The target is an SCP domain-containing protein from an Actinomycetota bacterium.

Target sequence: MCSCRYLTLFLAVGSVAGAGGGSCYSHSKKDRSLAKRTNRARSNQDVAKLSLDPQLSYVAKRHSRSMASKNTLYHTASLGSLVTRWKTLGENVGYAGSVKSVHRAFMNSAGHKANILKSGYKNFGVGVVKKGGRIWATVVFEARKNPGTTLKMPSC

Starting minibinder sequence: MVSVSVSVDEDGNLVVQLAEEPVPLDDRFGARSSIYIVLPGPARRATVEVSFGDARYAVTLELVRREDDPASGRRKRTYRPSMRRLDD

In silico complex, binder last:
């Protein structure tokens, strides 16, 4: 009897321990703060809250690490290849002294604010990295699909 | 100012990105935003209206090069995007 088949069947049942058996991605305090601020802005405009997705957050966190490492602000290269099962994506990237400040900067910019308030999005991911007295933030927005990533998620 | 780019994914679909030019950044702040949409391919020409920020844009994608390698079976397509802000 090959135990591999039995394990595969359990994965197909979709373990009740969250977004799938074995994934244990954890949002940091700064990630949760930015996520809460994003959804509060939507609620204040009577727009539905977004679901915080660990796969989208991992994509966002890796990108924030990259920007912080290079001390450079840029969009995720090939974001459409890193995220699966999407029709529309949005990305906000920024740096500031604090999570509060970067979110305020997003809301004071028409393009960033439009991403935050777009009613068609269903899911988002948030990645915040602190380096050198700055925080670097990436927010990825995704519409109407069960979000996923081609990246290998961290294991427990 | 908004820029446009296009790529072709592994299934042959057209991935369009609109992005804001970076606002001049000081030491304290910097930010950029973008939106991506996917269109079915292959196509010689595709047009889509995209809302981004406070404006709408007409984006046209035009096939400008087709490279087929019969030995490997590889197919490469290159598109030229153009974009016009809509005044309504």
């Amino acid at each position: 009897m090959c135990s591999c088949r039995y394990l595969t069947l359990f994965l197909a049942v979709g373990s009740v321990a969250g977004a799938g058996g074995g994934s244990c991605y954890s949002h940091s305090k700064k990630d949760r703060s930015l996520a809460k601020r994003t959804n509060r802005a939507r609620s204040n405009q009577d727009v539905a809250k977004l679901s915080l997705d660990p796969q989208l957050s991992y994509v966002a966190k890796r990108h924030s690490r990259s920007m912080a490492s290079k001390n450079t602000l840029y969009h995720t290269a090939s974001l459409g290849s890193l995220v699966t099962r999407w029709k529309t994506l949005g990305e906000n990237v920024g740096y500031a002294g604090s999570v509060k400040s970067v979110h305020r900067a997003f809301m004071n910019s028409a393009g960033h604010k439009a991403n935050i308030l777009k009613s068609g999005y269903k899911n988002f991911g948030v990645g915040v990295v602190k380096k050198g007295g700055r925080i670097w933030a990436t927010v990825v927005f995704e519409a109407r699909k069960n979000p996923g990533t081609t990246l290998k998620m961290p294991s427990c | 100012m908004v820029s446009v780019s296009v790529s072709v994914d592994e299934d042959g679909n057209l991935v369009v990105q609109l992005a804001e030019e970076p606002v001049p950044l000081d030491d304290r702040f910097g930010a950029r935003s973008s939106i991506y949409i996917v269109l079915p391919g292959p196509a010689r020409r595709a047009t889509v209206e995209v809302s981004f920020g406070d404006a709408r844009y007409a984006v046209t994608l035009e096939l400008v090069r087709r490279e087929d390698d019969p030995a490997s079976g590889r197919r490469k397509r290159t598109y030229r995007p153009s974009m016009r802000r809509l005044d309504d």

All structures and outcomes described here are predicted by a model, and none has been measured in the lab.

## Design 1: L25F

The mutation L25F enlarges a binder loop residue that rests against the target's Y95. The variant is predicted to bind about as tightly as the parent sequence, which at this point is the starting design. F25 only grazes Y95, so the aromatic ring seems to add nothing, and loosening this contact appears to cost little. L25 stays.

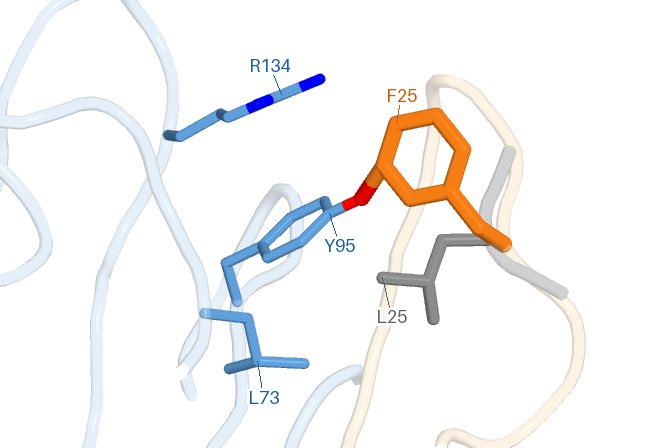
L25F is shown with target L73, Y95 and R134, with the old side chain in gray, the new one in orange and the target's residues in blue. Here and below, any dashes link polar atoms that lie close in one sampled model; some don't hold up in repeat predictions, and the text doesn't count them.

## Design 2: E20D and S34E

E20D shortens a side chain in the binder's second strand that hydrogen bonds to the backbone of target G111. S34E replaces a third-strand serine that touches and hydrogen bonds to target H75, while its backbone bonds to target E91 and N115.

For this pair, the model expects binding to fall sharply. It finds no reliable bound arrangement, so there are no new contacts to read. Glutamate may be too long for the space beside H75, or aspartate too short to reach G111, but the effects cannot be separated. Neither mutation is kept.

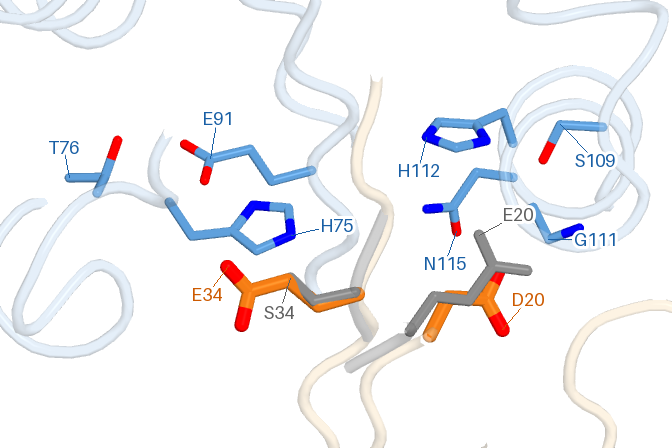
S34E and E20D are shown with target residues including H75, E91, G111 and N115.

## Design 3: A19N

Here A19N is examined, at a second-strand position that only brushes the target's H75. Predicted binding is diminished, and the binder's placement becomes uncertain. A larger, polar side chain might be awkward near H75, though such a faint original contact explains little. The parent sequence keeps A19.

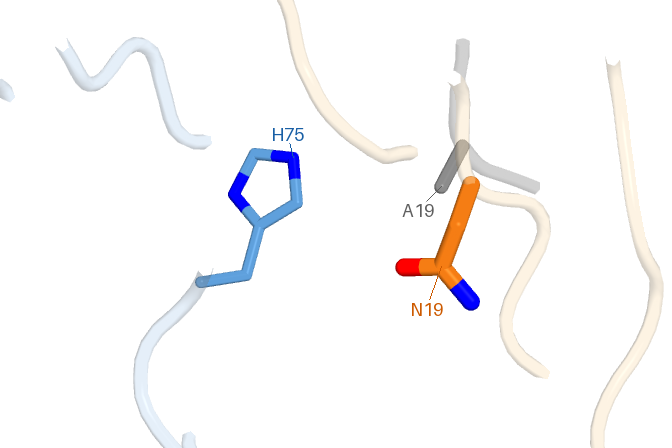
The A19N variant is laid onto the parent sequence's pose, beside target H75.

## Design 4: R32T

R32T puts a short, branched residue into the binder's third strand. The arginine lies against target L73, H75 and V93, and its backbone hydrogen bonds to H112 and to the backbone of V93.

Set against the parent sequence, the variant's predicted affinity comes out ahead. T32 preserves those contacts and adds a hydrogen bond to H75. That bond is a plausible source of the gain. Threonine also favors an extended backbone, which may steady the pairing with the target's strand at V93. R32T is carried forward.

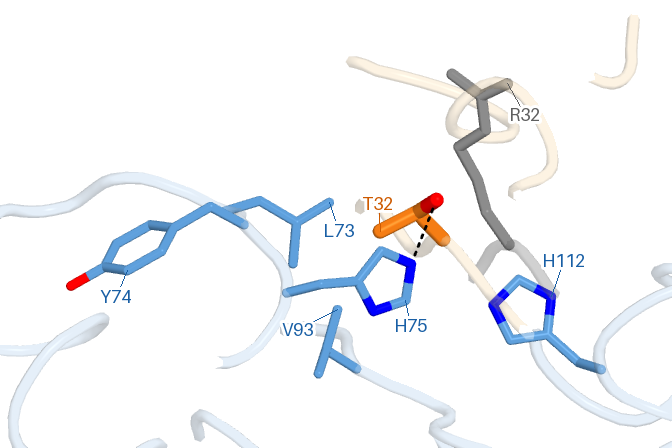
R32T is shown with target L73, Y74, H75, V93 and H112.

## Design 5: S3A and P81G

S3A and P81G alter the binder's first and sixth strands, where neither original residue has a lasting contact with the target. In modelled binding, this variant underperforms the parent sequence. The new residues make no consistent contact either, so the interface does not explain the loss. An effect on the binder's own fold is possible, since glycine is much more flexible than proline, but either mutation could be responsible. Both are dropped.

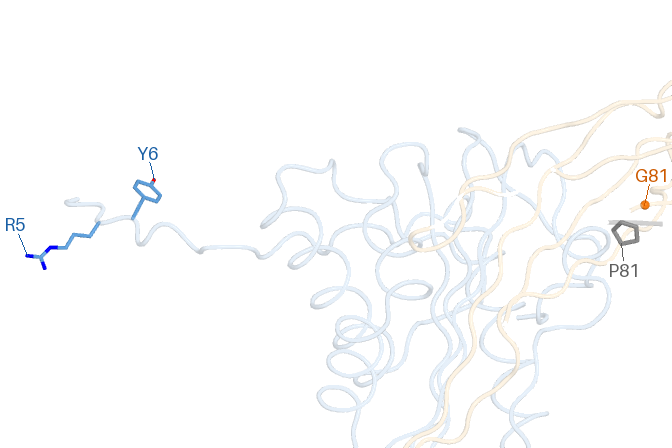
P81G is shown with target R5 and Y6.

## Design 6: F29D

F29D swaps a binder loop phenylalanine, which leans on the target's A96, for a small charged residue. The variant is predicted to bind far less tightly than the parent sequence, and no dependable complex emerges. The likely problem is that aspartate gives up nonpolar contact and brings a charge that is costly to shield from water. F29 is retained.

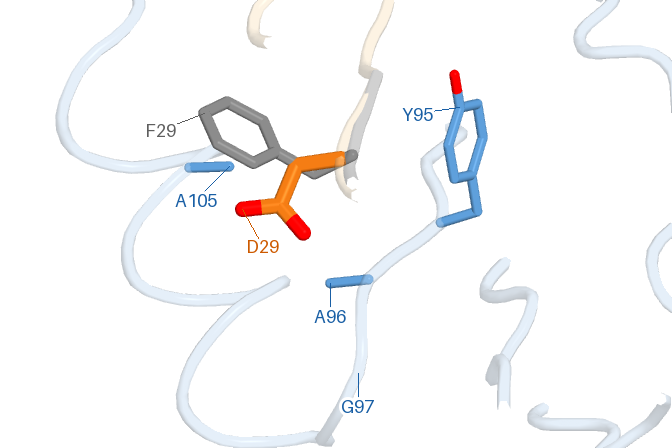
F29D is shown with target Y95, A96, G97 and A105.

## Design 7: R28I

R28I changes a binder loop residue that skims target Y95, A96 and G97. For this mutation, the model expects binding to fall.

I28 makes similarly faint contact with those residues and with target R134. Elsewhere, binder E20 gains a hydrogen bond to target H112, while the backbone of binder D26 loses its bond to Y95. A branched, hydrophobic side chain may shift the loop unfavorably without burying enough surface to compensate. The mutation is not kept.

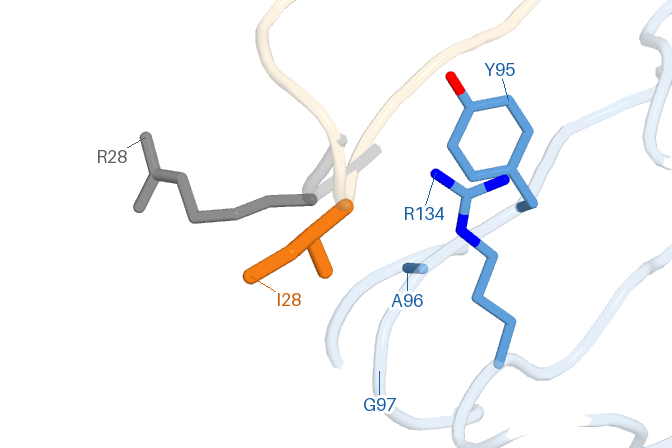
R28I is shown with target Y95, A96, G97 and R134.

## Design 8: G30I

This design tests G30I at the start of the binder's third strand, where glycine forms a main-chain hydrogen bond with the backbone of target Y95. Computed binding is greatly diminished, and the model cannot place the binder with confidence. The close approach of the two backbones probably leaves no room for isoleucine, or it may require a conformation that glycine adopts more easily. G30 stays.

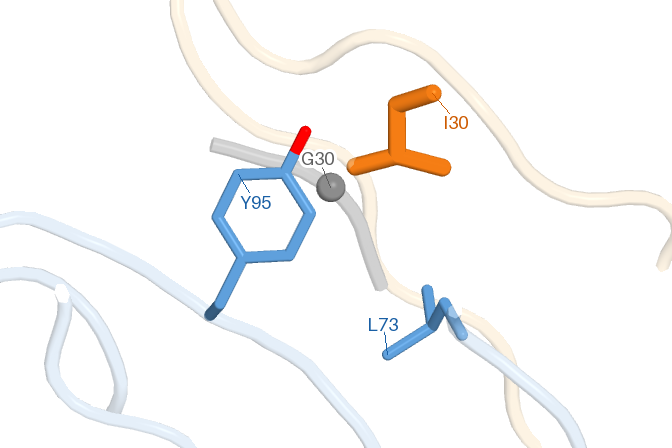
G30I is shown with target L73 and Y95.

## Design 9: S33P

S33P introduces proline into the binder's third strand. The serine sits against target H112, and its backbone hydrogen bonds to target H75 and H112. The variant's predicted affinity comes out far ahead of the parent sequence's.

P33 keeps the backbone bond to H75, gives up the one to H112, and nestles against both G111 and H112 in a target helix. Binder T32 gains a backbone bond to H75 but loses its packing against target V93, and binder E20 loses its bond to G111.

Proline often disrupts strands because it has no backbone NH to donate. Here, however, the pairing with the target's strand runs through binder residues 32 and 34. The ring between them may therefore be free to fit against the helix and hold the backbone in a shape suited to binding. S33P joins R32T in the parent sequence.

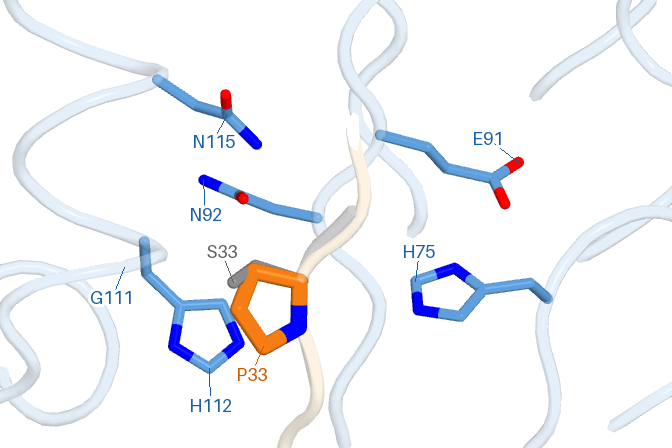
S33P is shown with target H75, E91, N92, G111, H112 and N115.

## Design 10: F29I and P33Q

F29I replaces the binder's aromatic ring against target A96, and P33Q replaces the proline against target G111 and H112. The variant's modelled binding underperforms the parent sequence by a wide margin, with no trustworthy pose to inspect. Glutamine lacks proline's rigidity and isoleucine lacks phenylalanine's broad face, so either or both could account for the drop. Neither is carried forward.

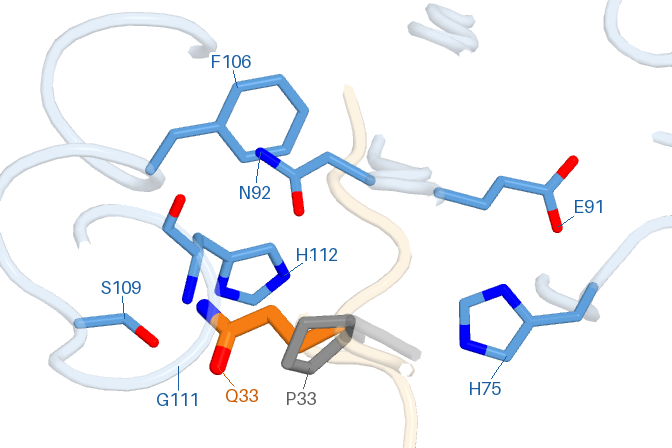
P33Q is shown with the variant laid onto the parent sequence's pose, near target residues including H75, F106, G111 and H112.

## Design 11: F29W and A31I

F29W and A31I enlarge two nonpolar binder residues. F29 contacts target A96 from the loop, while A31, in the third strand, contacts target F106 and H112. The variant is predicted to bind more tightly than the parent sequence.

Both new side chains keep the earlier contacts, and both also reach A105 in a target helix. Fuller coverage of this largely hydrophobic patch is the likely benefit, although the design does not show how much each mutation contributes. Both are carried forward alongside R32T and S33P.

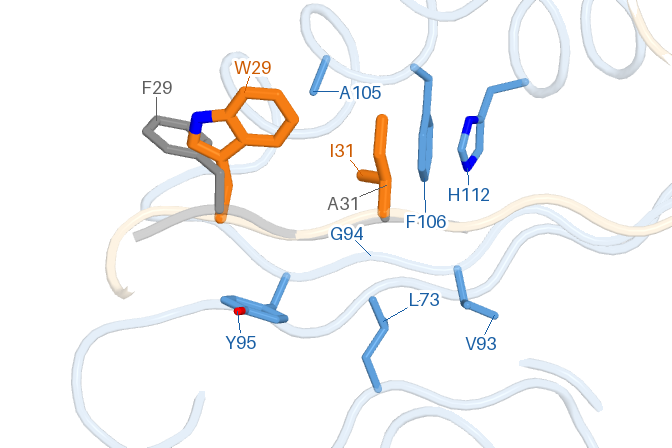
A31I and F29W are shown with target residues including Y95, A105, F106 and H112.

## Design 12: T32L and Y36H

T32L removes the binder hydroxyl that bonds to target H75, at a residue that also touches L73 and pairs with the backbone of V93. Y36H shrinks a third-strand tyrosine that lies against target L79, W86 and L89 and pairs with the backbone of L89. For these mutations, the model expects binding to fall steeply.

L32 touches target L73, Y74, H75 and V93, but its hydrogen bonds to H75 and V93 are gone. Binder H36 barely reaches target T76 and L89. The losses spread along the binder's strand: P33 leaves G111, S34 loses its bond to N115, and V38 leaves K87. This suggests that the strand as a whole is less well seated, though neither mutation can be blamed alone. Both are discarded.

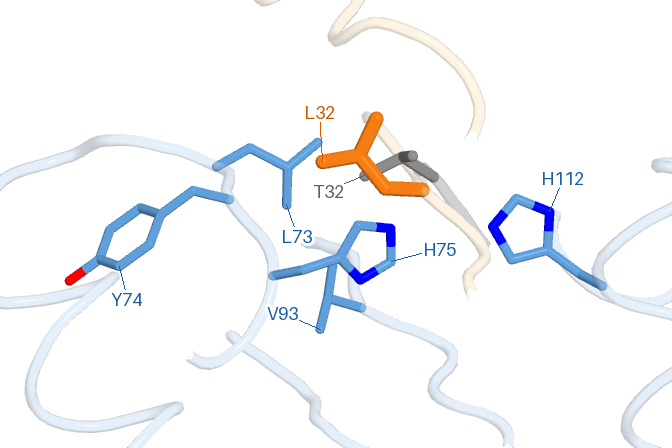
T32L is shown with target L73, Y74, H75, V93 and H112.

## Design 13: R28Q

Here R28Q is examined, replacing the binder arginine that lightly touches target Y95, A96 and G97. Predicted binding is essentially unaffected, and Q28 makes the same glancing contacts. Taken with R28I, this suggests that the positive charge is dispensable and that a flexible, polar side chain suits the loop better than a branched, hydrophobic one. The parent sequence keeps R28.

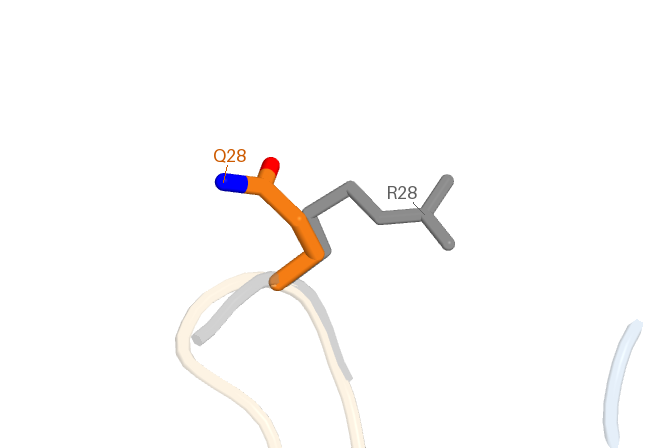
R28Q is shown with no target residue close enough to be drawn.

## Design 14: P33L

P33L replaces the binder proline that fits against target G111 and H112 and bonds through its backbone to H75. Set against the parent sequence, the variant's computed affinity comes out far behind.

L33 keeps those contacts and adds a backbone bond to H112. Binder D27 gains a salt bridge with target R134, and binder T32 regains contact with V93 but loses its backbone bond to H75. The backbone of binder S34 trades its bond to N115 for one to H75.

These exchanges do not explain so large a loss. Since both serine and leucine fare much worse than proline, the ring's compact shape or backbone restraint probably matters more than hydrophobicity alone. P33 stays.

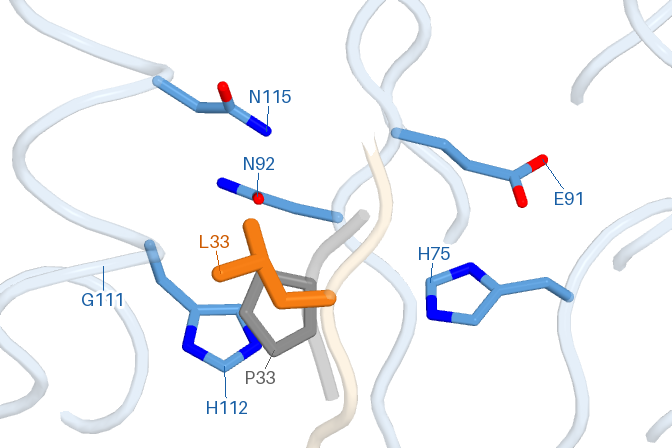
P33L is shown with target H75, E91, N92, G111, H112 and N115.

## Design 15: I31Y

I31Y puts a large aromatic residue where the binder's isoleucine meets target A105, F106 and H112. In predicted binding, the variant falls far short of the parent sequence, and the model settles on no convincing complex. Alanine and isoleucine are both accommodated here, so tyrosine may overfill the space or bury its hydroxyl without a partner. I31 is retained.

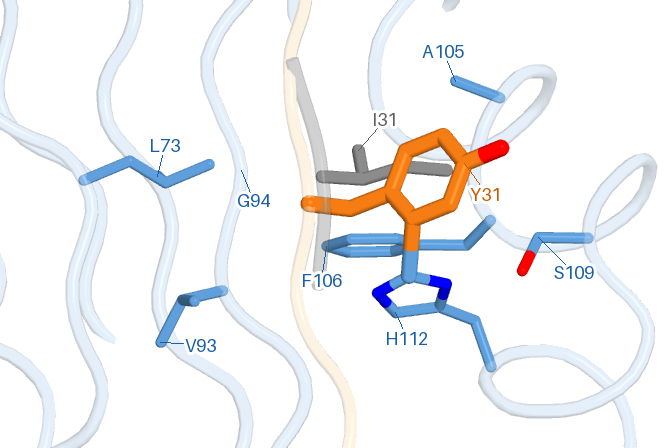
I31Y is shown with target residues including V93, A105, F106, S109 and H112.

## The final design and what the target favors

The best design overall is design 11, which carries F29W, A31I, R32T and S33P. It is predicted to bind far better than the starting sequence, and its interface is modelled with confidence.

Final sequence: MVSVSVSVDEDGNLVVQLAEEPVPLDDRWGITPSIYIVLPGPARRATVEVSFGDARYAVTLELVRREDDPASGRRKRTYRPSMRRLDD

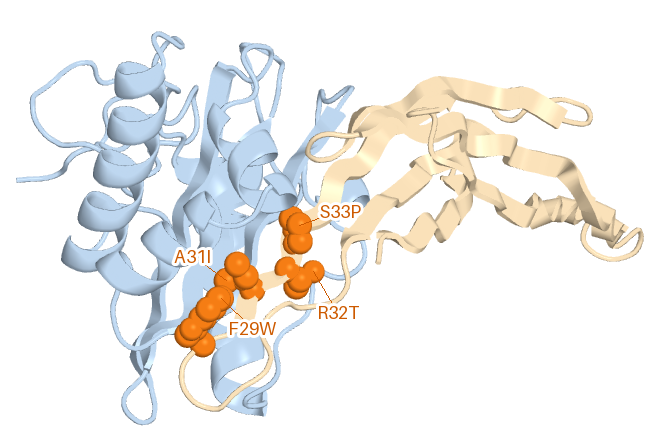
The whole final complex is shown with the target in pale blue, the binder in pale orange and the side chains that differ from the start as orange spheres.

The predictions favor a binder strand that pairs with the target's backbone, with binder G30, T32, S34 and Y36 opposite target Y95, V93, E91 and L89. At one end, they favor a large aromatic residue at binder position 29 together with a medium-sized aliphatic one at 31, covering target A96, A105 and F106. At the other end, binder V15, Y36 and V38 gather around target W86, although no design tests those residues individually.

In between, the preferred side chains are compact: glycine at 30, threonine at 32 to bond with target H75, and proline at 33 against target G111 and H112. Serine at 34 also bonds to H75 and is probably worth keeping. Binder loop positions 25 and 28 are more forgiving, accepting phenylalanine and glutamine respectively with no predicted gain.

The predictions argue against asparagine at 19, isoleucine at 28 or 30, aspartate at 29, tyrosine at 31 and giving up the proline at 33. They favor added bulk only where the target appears to have room for it and the strand pairing stays intact.